# Mutating a minibinder against an Actinomadura ricin B lectin domain protein

The target was a ricin B lectin domain-containing protein from Actinomadura.

Target sequence: MRKRLALTATAAMAAALTSATPAHAAPQAPAHTAPQAAVAGPGPFYWIVNVATGKALLPYQHSKEPGQALIVNNEFTGGATNWKIRGSGHDRQLENRHSHLCANSLLTNGFLRQEYCGSPGTTWTVSNYDDMWAGRPVTWRNTYTHQCMTQFGIAAKATPCTGDSTQRFKLIYVPGT

Starting binder sequence: MEIVELKADKKNGTVDVKTDDGSKFIAYKNPNGKLDAFQPDKHKIYALEELNSLGIDSQEIRDFYKEHID

Co-folded model of the target and the binder:
Amino acid sequence: MRKRLALTATAAMAAALTSATPAHAAPQAPAHTAPQAAVAGPGPFYWIVNVATGKALLPYQHSKEPGQALIVNNEFTGGATNWKIRGSGHDRQLENRHSHLCANSLLTNGFLRQEYCGSPGTTWTVSNYDDMWAGRPVTWRNTYTHQCMTQFGIAAKATPCTGDSTQRFKLIYVPGT
Amino acid sequence: MEIVELKADKKNGTVDVKTDDGSKFIAYKNPNGKLDAFQPDKHKIYALEELNSLGIDSQEIRDFYKEHID
């Protein structure tokens, strides 16, 4: 029986794509993705990117520990920078790909940490459902503390909701997930 | 309290600080252009000079930041 062979055109196309592409503001796509395998992982995953700084939410030192601080830093590699958007409608939990813990606001000083998903302070109301999925700026209001996720220096912190750019975040799809 | 490690991250504009008791801080420039330090394990931000009250030489951190980030 004849087998279908992937012919030489694939290799040339991959090389051309990698040499011509300018740097993106968005996260890097792989230079040449294996077309077949991209598949059915536990994704999709997203970077959660602050509008004021262009930096991404992650646990300090890629921690898997409950209670570890969340930071906003210029780092887009590794599973600790990737988030699954759980829940439905406007009420979401933000689950870290690496730790399997969720972004939490429960501390009285407002600093965010990661905690077991579904525990108090792990649910956030997104300001606009369509904007969230389109990768447009949204705010995240904690349903327990009623304060908004904010980049505060290098820290992630819940502060009174103002809608300014330090409290606006974009979901950027992580390619291949 | 003695600083045992300073690591610059020029891409992020930060300096990681470790002390001999295992405490960790991240020095960064705030929007006003002054240096602050975040202590992740304590969920607390200090003005950099406040680290002196903890026995940490904030001037050493400031000099390192100037040399490697600025």

Every structure described here, and every gain, loss or tie, was a computational estimate rather than a measurement.

## Candidate 1: K24S and K44V

With K24S and K44V in place, the binder was predicted to bind far worse than the starting design, which remained the reference. Binder Lys24 had rested against target Tyr60 and hydrogen-bonded to Gln61; the shorter serine kept only the Tyr60 contact. Binder position 44 merely grazed target Phe111 before and after. The lost hydrogen bond was a plausible cause, although neither mutation was tested alone.

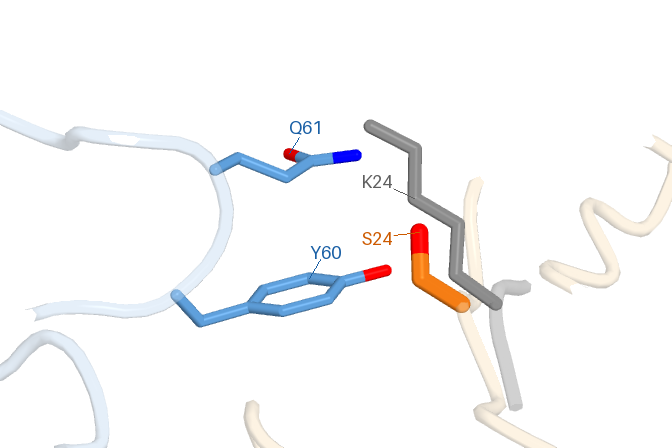
K24S beside target Tyr60 and Gln61, with the old side chain gray, the new one orange and target residues blue. These views use one predicted model apiece and draw its polar contacts as dashes; the description keeps to bonds found in a majority of the models.

## Candidate 2: H43D

With H43D, the modelled binder appeared to bind much less tightly. On the binder's fifth strand, His43 had nestled against target Ala69, Leu107 and Phe111, hydrogen-bonding to the Gly67 backbone and, through its own backbone, to Asn109. Aspartate still engaged target Asn109 and Phe111 and formed a salt bridge with Arg113, which also bonded to the backbone of binder Pro40. These polar gains apparently could not replace the hold on target Gly67, Ala69 and Leu107.

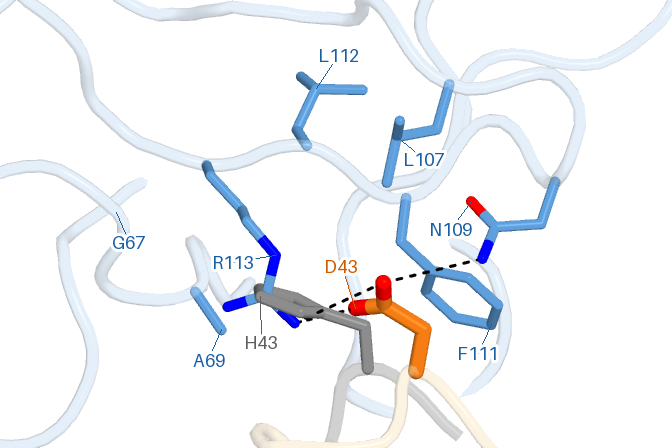
H43D among target Gly67, Ala69, Leu107, Asn109, Phe111 and Arg113.

## Candidate 3: K11L and H43S

All told, the K11L and H43S variant was predicted to bind far more weakly. Binder loop residue Lys11 had leaned on target Asn74, whereas leucine only brushed it and Ala12. Binder Ser43 gained a hydrogen bond to target Arg113 but gave up Gly67, Ala69 and Leu107. The binder also shifted, and either mutation could have contributed.

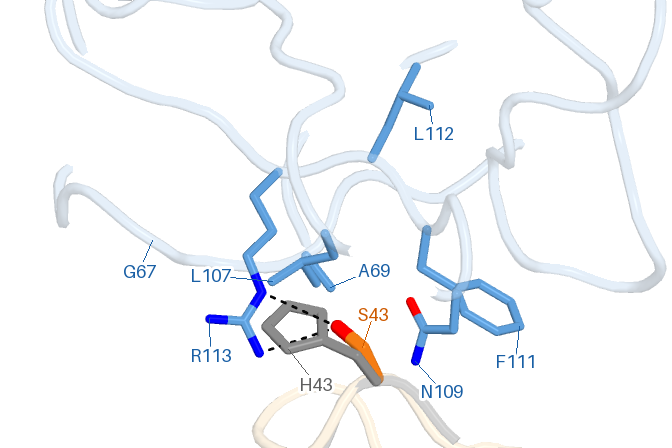
H43S with target Ala69, Leu107, Asn109, Phe111 and Arg113.

## Candidate 4: Y28L and H43Q

Following Y28L and H43Q, the computed complex was much less stable. Tyr28, on the binder's third strand, had lain against target Gly153 and Ile154. Both mutations replaced flat rings at the interface, but the variant could not be placed reliably, so no new contacts were available to explain the loss.

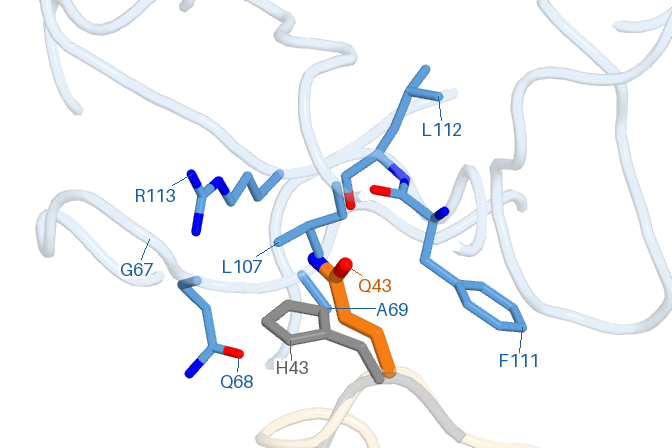
H43Q laid onto the earlier design's pose, near target Gly67, Ala69, Leu107 and Phe111.

## Candidate 5: P40D and H43F

Carrying P40D and H43F, the binder was expected to bind far worse. Binder loop residue Pro40 had sat against target Tyr60. Aspartate exchanged its rigid, nonpolar ring for a charge, while phenylalanine removed the side-chain hydrogen bonding of binder His43. No dependable arrangement emerged, and the two effects could not be separated.

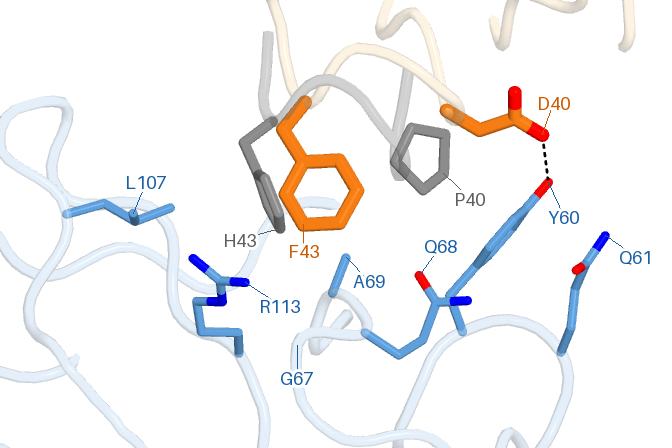
H43F and P40D with target Tyr60, Gly67, Ala69 and Leu107.

## Candidate 6: F38L and P40I

With F38L and P40I, predicted binding was much less tight. Phe38, on the binder's fourth strand, had occupied a hydrophobic patch formed by target Ala69, Ile71, Phe111, Ile154 and Ala155. Both replacements were nonpolar, suggesting that hydrophobicity alone was insufficient at one or both positions. The variant's placement was too uncertain to say more.

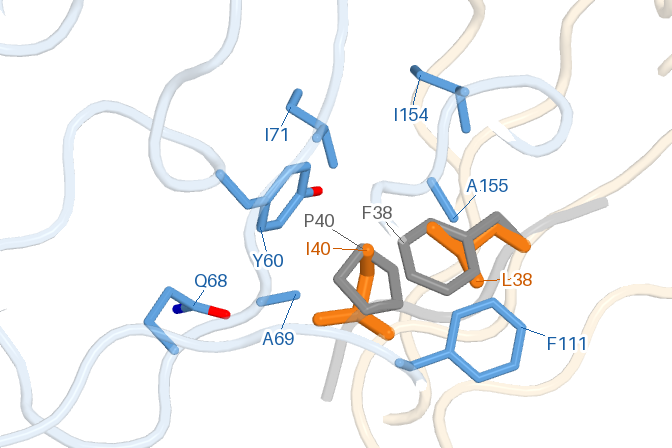
F38L and P40I with target Tyr60, Ala69, Ile71, Phe111 and Ile154.

## Candidate 7: H43R

Overall, the H43R variant was computed to bind far more weakly. Its contacts could not be established. A long, positively charged arginine may have been poorly suited to the nonpolar surface of target Ala69, Leu107 and Phe111, especially with target Arg113 nearby.

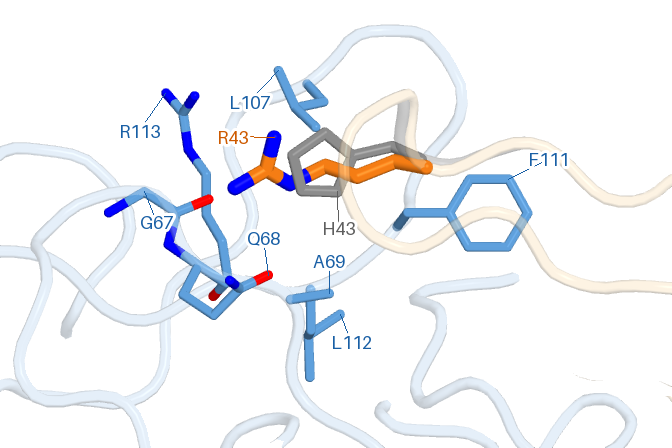
H43R laid onto the earlier design's pose, near target Ala69, Leu107, Phe111 and Arg113.

## Candidate 8: P40L

After P40L, the complex was predicted to be much less stable. It had no trustworthy binding geometry, but this single mutation showed that binder Pro40 mattered in itself. Proline restricts the backbone, so it may have shaped the loop leading to binder His43 as well as touching target Tyr60.

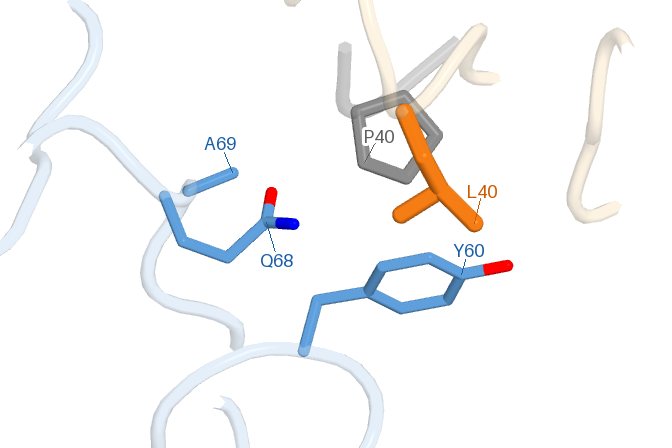
P40L laid onto the earlier design's pose, beside target Tyr60, Gln68 and Ala69.

## Candidate 9: F38Y

With F38Y in place, modelled binding was far worse. Binder Tyr38 still met target Ile71, Phe111, Ile154 and Ala155, but it lost Ala69 and the binder moved. Burying a hydroxyl without a hydrogen-bond partner is costly, which could explain why this hydrophobic patch tolerated so small an addition so poorly.

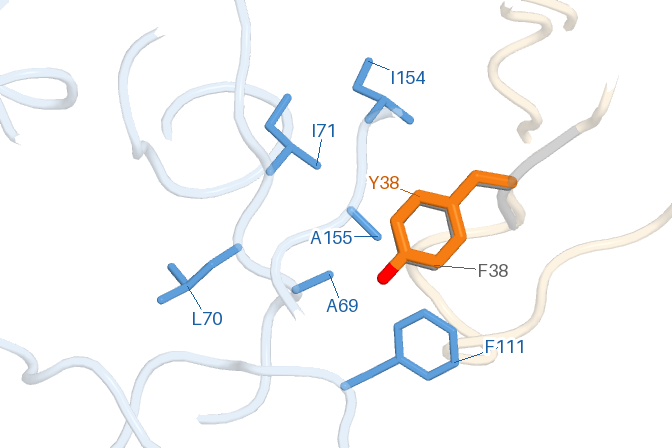
F38Y with the old binder laid onto the new pose, among target Ala69, Ile71, Phe111 and Ile154.

## Candidate 10: N12Q and Y28W

With N12Q and Y28W, the binder appeared in the prediction to bind much less tightly. Binder loop residue Asn12 had touched target Asn73 and Asn74 and hydrogen-bonded to the Asn74 backbone. Glutamine kept that bond and added others to target Lys55 and Asn73, while binder Lys11 lost its Asn74 contact. Binder Trp28 met target Gly153 and Ile154 as tyrosine had. The contacts did not readily explain so large a drop.

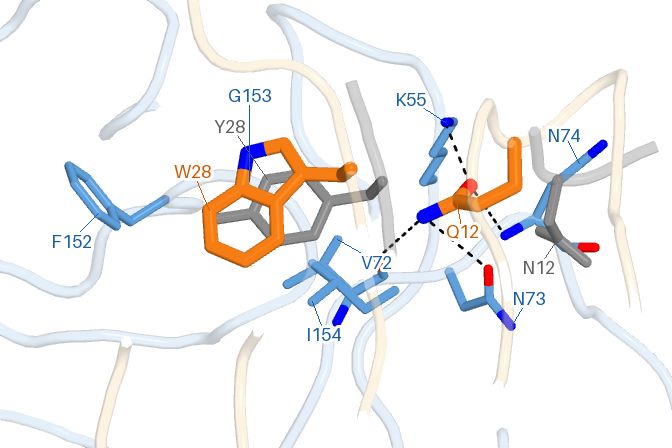
N12Q and Y28W with target Lys55, Asn73, Asn74, Gly153 and Ile154.

## Candidate 11: H43S

Taken alone, H43S gave weaker predicted binding. Binder Ser43 retained target Phe111 and the backbone bond to Asn109, and both it and the backbone of binder Asp41 hydrogen-bonded to target Arg113. As with aspartate, new polar links seemed not to repay the loss of target Gly67, Ala69 and Leu107. The drop was smaller than in candidate 3, suggesting that K11L had added a cost there.

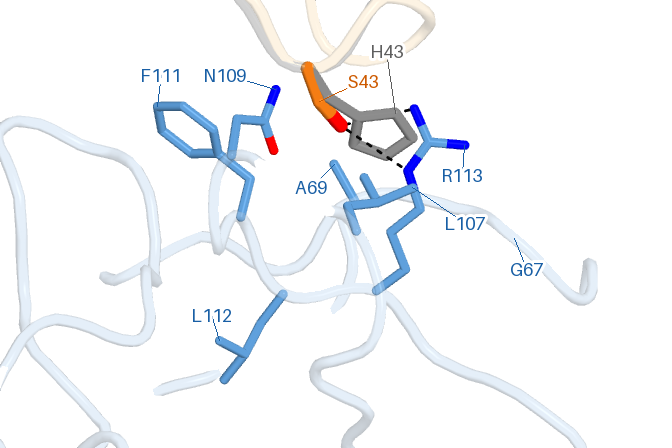
H43S among target Gly67, Ala69, Leu107, Asn109, Phe111 and Arg113.

## Candidate 12: H43F and I45M

Following H43F and I45M, the computed complex was more stable, and this candidate became the reference. Binder Phe43 lost the hydrogen bond to target Gly67 but preserved the Ala69, Leu107 and Phe111 contacts and the backbone bond to Asn109, and also pressed against Arg113. Further along the strand, binder Met45 touched target Phe111 and Phe152 as isoleucine had.

A larger nonpolar ring plausibly suited this mostly hydrophobic surface, though neither mutation was isolated. The result also made P40D the likelier source of trouble in candidate 5.

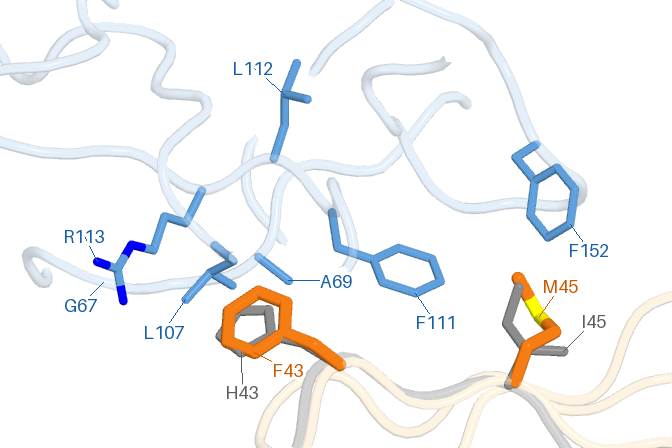
H43F and I45M with target Ala69, Leu107, Phe111, Arg113 and Phe152.

## Candidate 13: M45Y

Carrying M45Y, the binder was predicted to bind worse than the new reference. Binder Met45 had spanned target Phe111 and Phe152, whereas tyrosine reached only Phe152, and binder Phe38 lost target Ile71. The bulky, rigid ring may have fitted less well than an aliphatic chain and disturbed nearby packing.

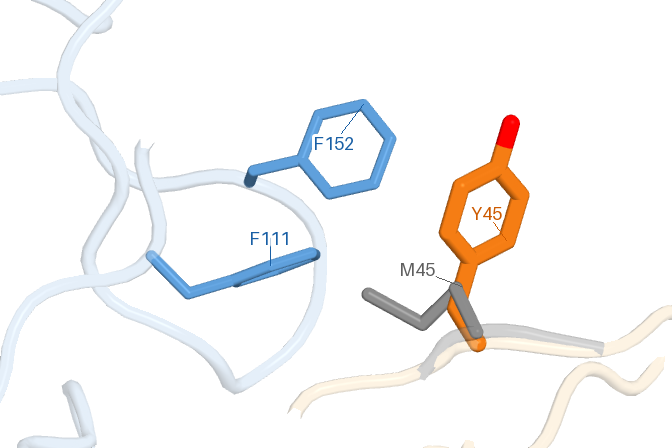
M45Y with the old binder laid onto the new pose, beside target Phe111 and Phe152.

## Candidate 14: K11T

With K11T, the modelled binder appeared to bind about as tightly, and the mutation was not kept. In the reference, binder Lys11 only skimmed target Asn74, and threonine did likewise, although the binder shifted. There was probably little contact to lose.

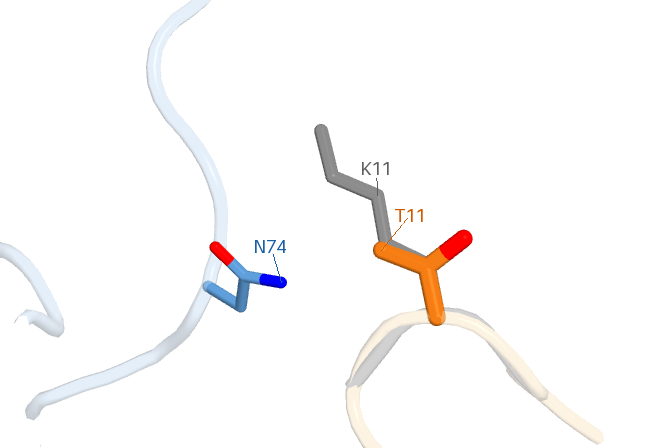
K11T with the old binder laid onto the new pose, beside target Asn74.

## Candidate 15: N12S

All told, the N12S variant was predicted to bind more strongly, and it became the reference, retaining H43F and I45M. Binder Ser12 kept the hydrogen bond to the target Asn74 backbone and traded asparagine's packing against Asn73 and Asn74 for a hydrogen bond to Asn73. A compact hydroxyl side chain may have fitted this polar loop with little loss of freedom. The longer glutamine had also bonded to target Asn73, but its effect was entangled with Y28W.

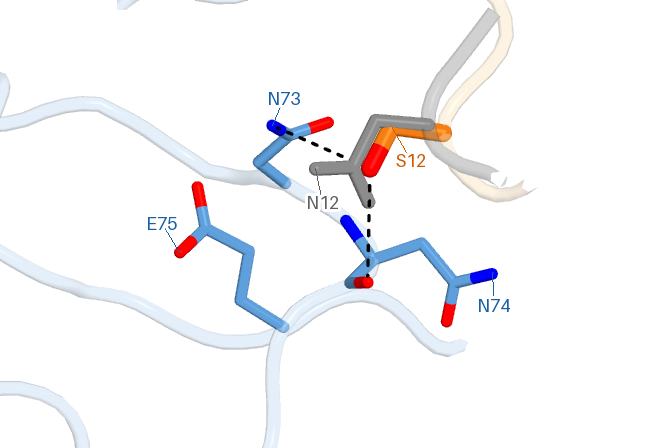
N12S beside target Asn73, Asn74 and Glu75.

## Candidate 16: D41N and M45I

After D41N and M45I, the computed complex was about equally stable, and neither mutation was carried forward. Binder loop residue Asp41 had lacked a consistent target contact, and asparagine only grazed target Gln68. Binder Ile45 met target Phe111 and Phe152 just as methionine had. This hinted that H43F mattered more in candidate 12, although D41N kept the comparison from being clean.

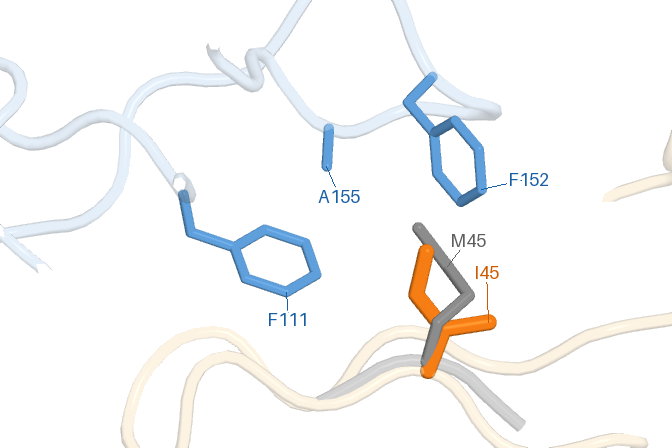
M45I with target Phe111, Phe152 and Ala155.

## Candidate 17: Y28T

With Y28T in place, the binder was expected to bind about the same, so the reference stood. Binder Thr28 kept target Ile154 but lost Gly153. As the binder shifted, its Ser12 backbone gained a hydrogen bond to target Lys55 and its Met45 left target Phe111. These changes may have roughly cancelled.

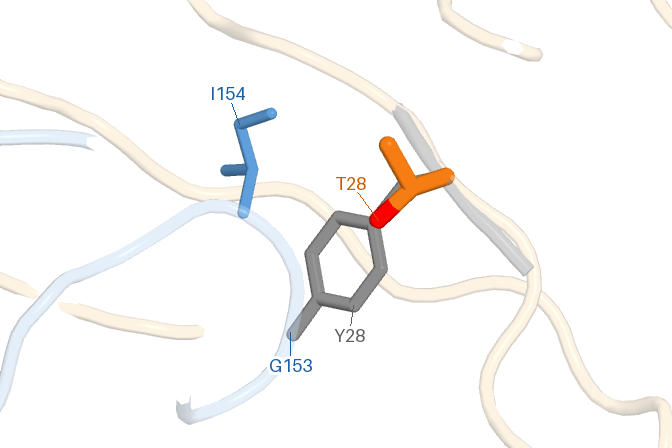
Y28T with the old binder laid onto the new pose, beside target Gly153 and Ile154.

## The final design and what the target favored

Candidate 15, combining N12S, H43F and I45M, was the best overall. It was predicted to bind far better than the starting design, with a confidently modelled interface.

Final binder sequence: MEIVELKADKKSGTVDVKTDDGSKFIAYKNPNGKLDAFQPDKFKMYALEELNSLGIDSQEIRDFYKEHID

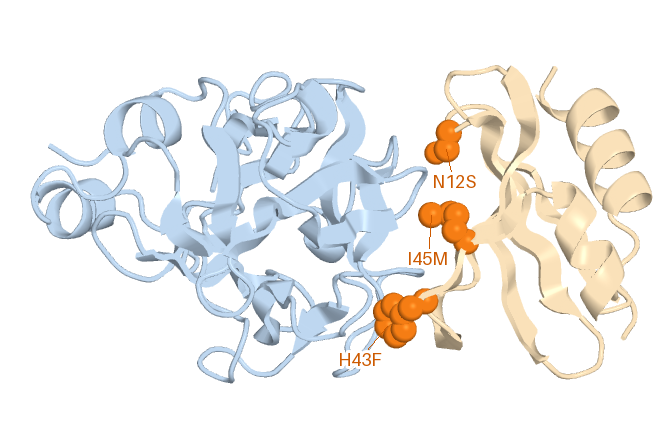
The whole final complex, with the target pale blue, the binder pale orange and the side chains that differ from the start as orange spheres.

The predictions favored a hydrophobic centre built around target Phe111. That meant phenylalanine at binder position 38, reaching target Ala69, Ile71 and Ile154, and another at position 43, covering target Ala69 and Leu107 while its backbone bonded to Asn109. They also favored proline at binder position 40, against target Tyr60, and methionine or isoleucine at position 45, against target Phe111 and Phe152. Binder Ile26 touched target Tyr60, Ile71 and Ile154 but was never varied.

At the polar edges, the predictions favored serine at binder position 12 for target Asn73 and Asn74 and, less certainly, lysine at position 24 for target Gln61. Binder positions 11 and 28 each tolerated threonine. On the binder, the predictions argued against a charged side chain or serine at 43, tyrosine at 38 or 45, and replacing Pro40. More broadly, they disfavored adding polar bonds at the expense of close hydrophobic fit.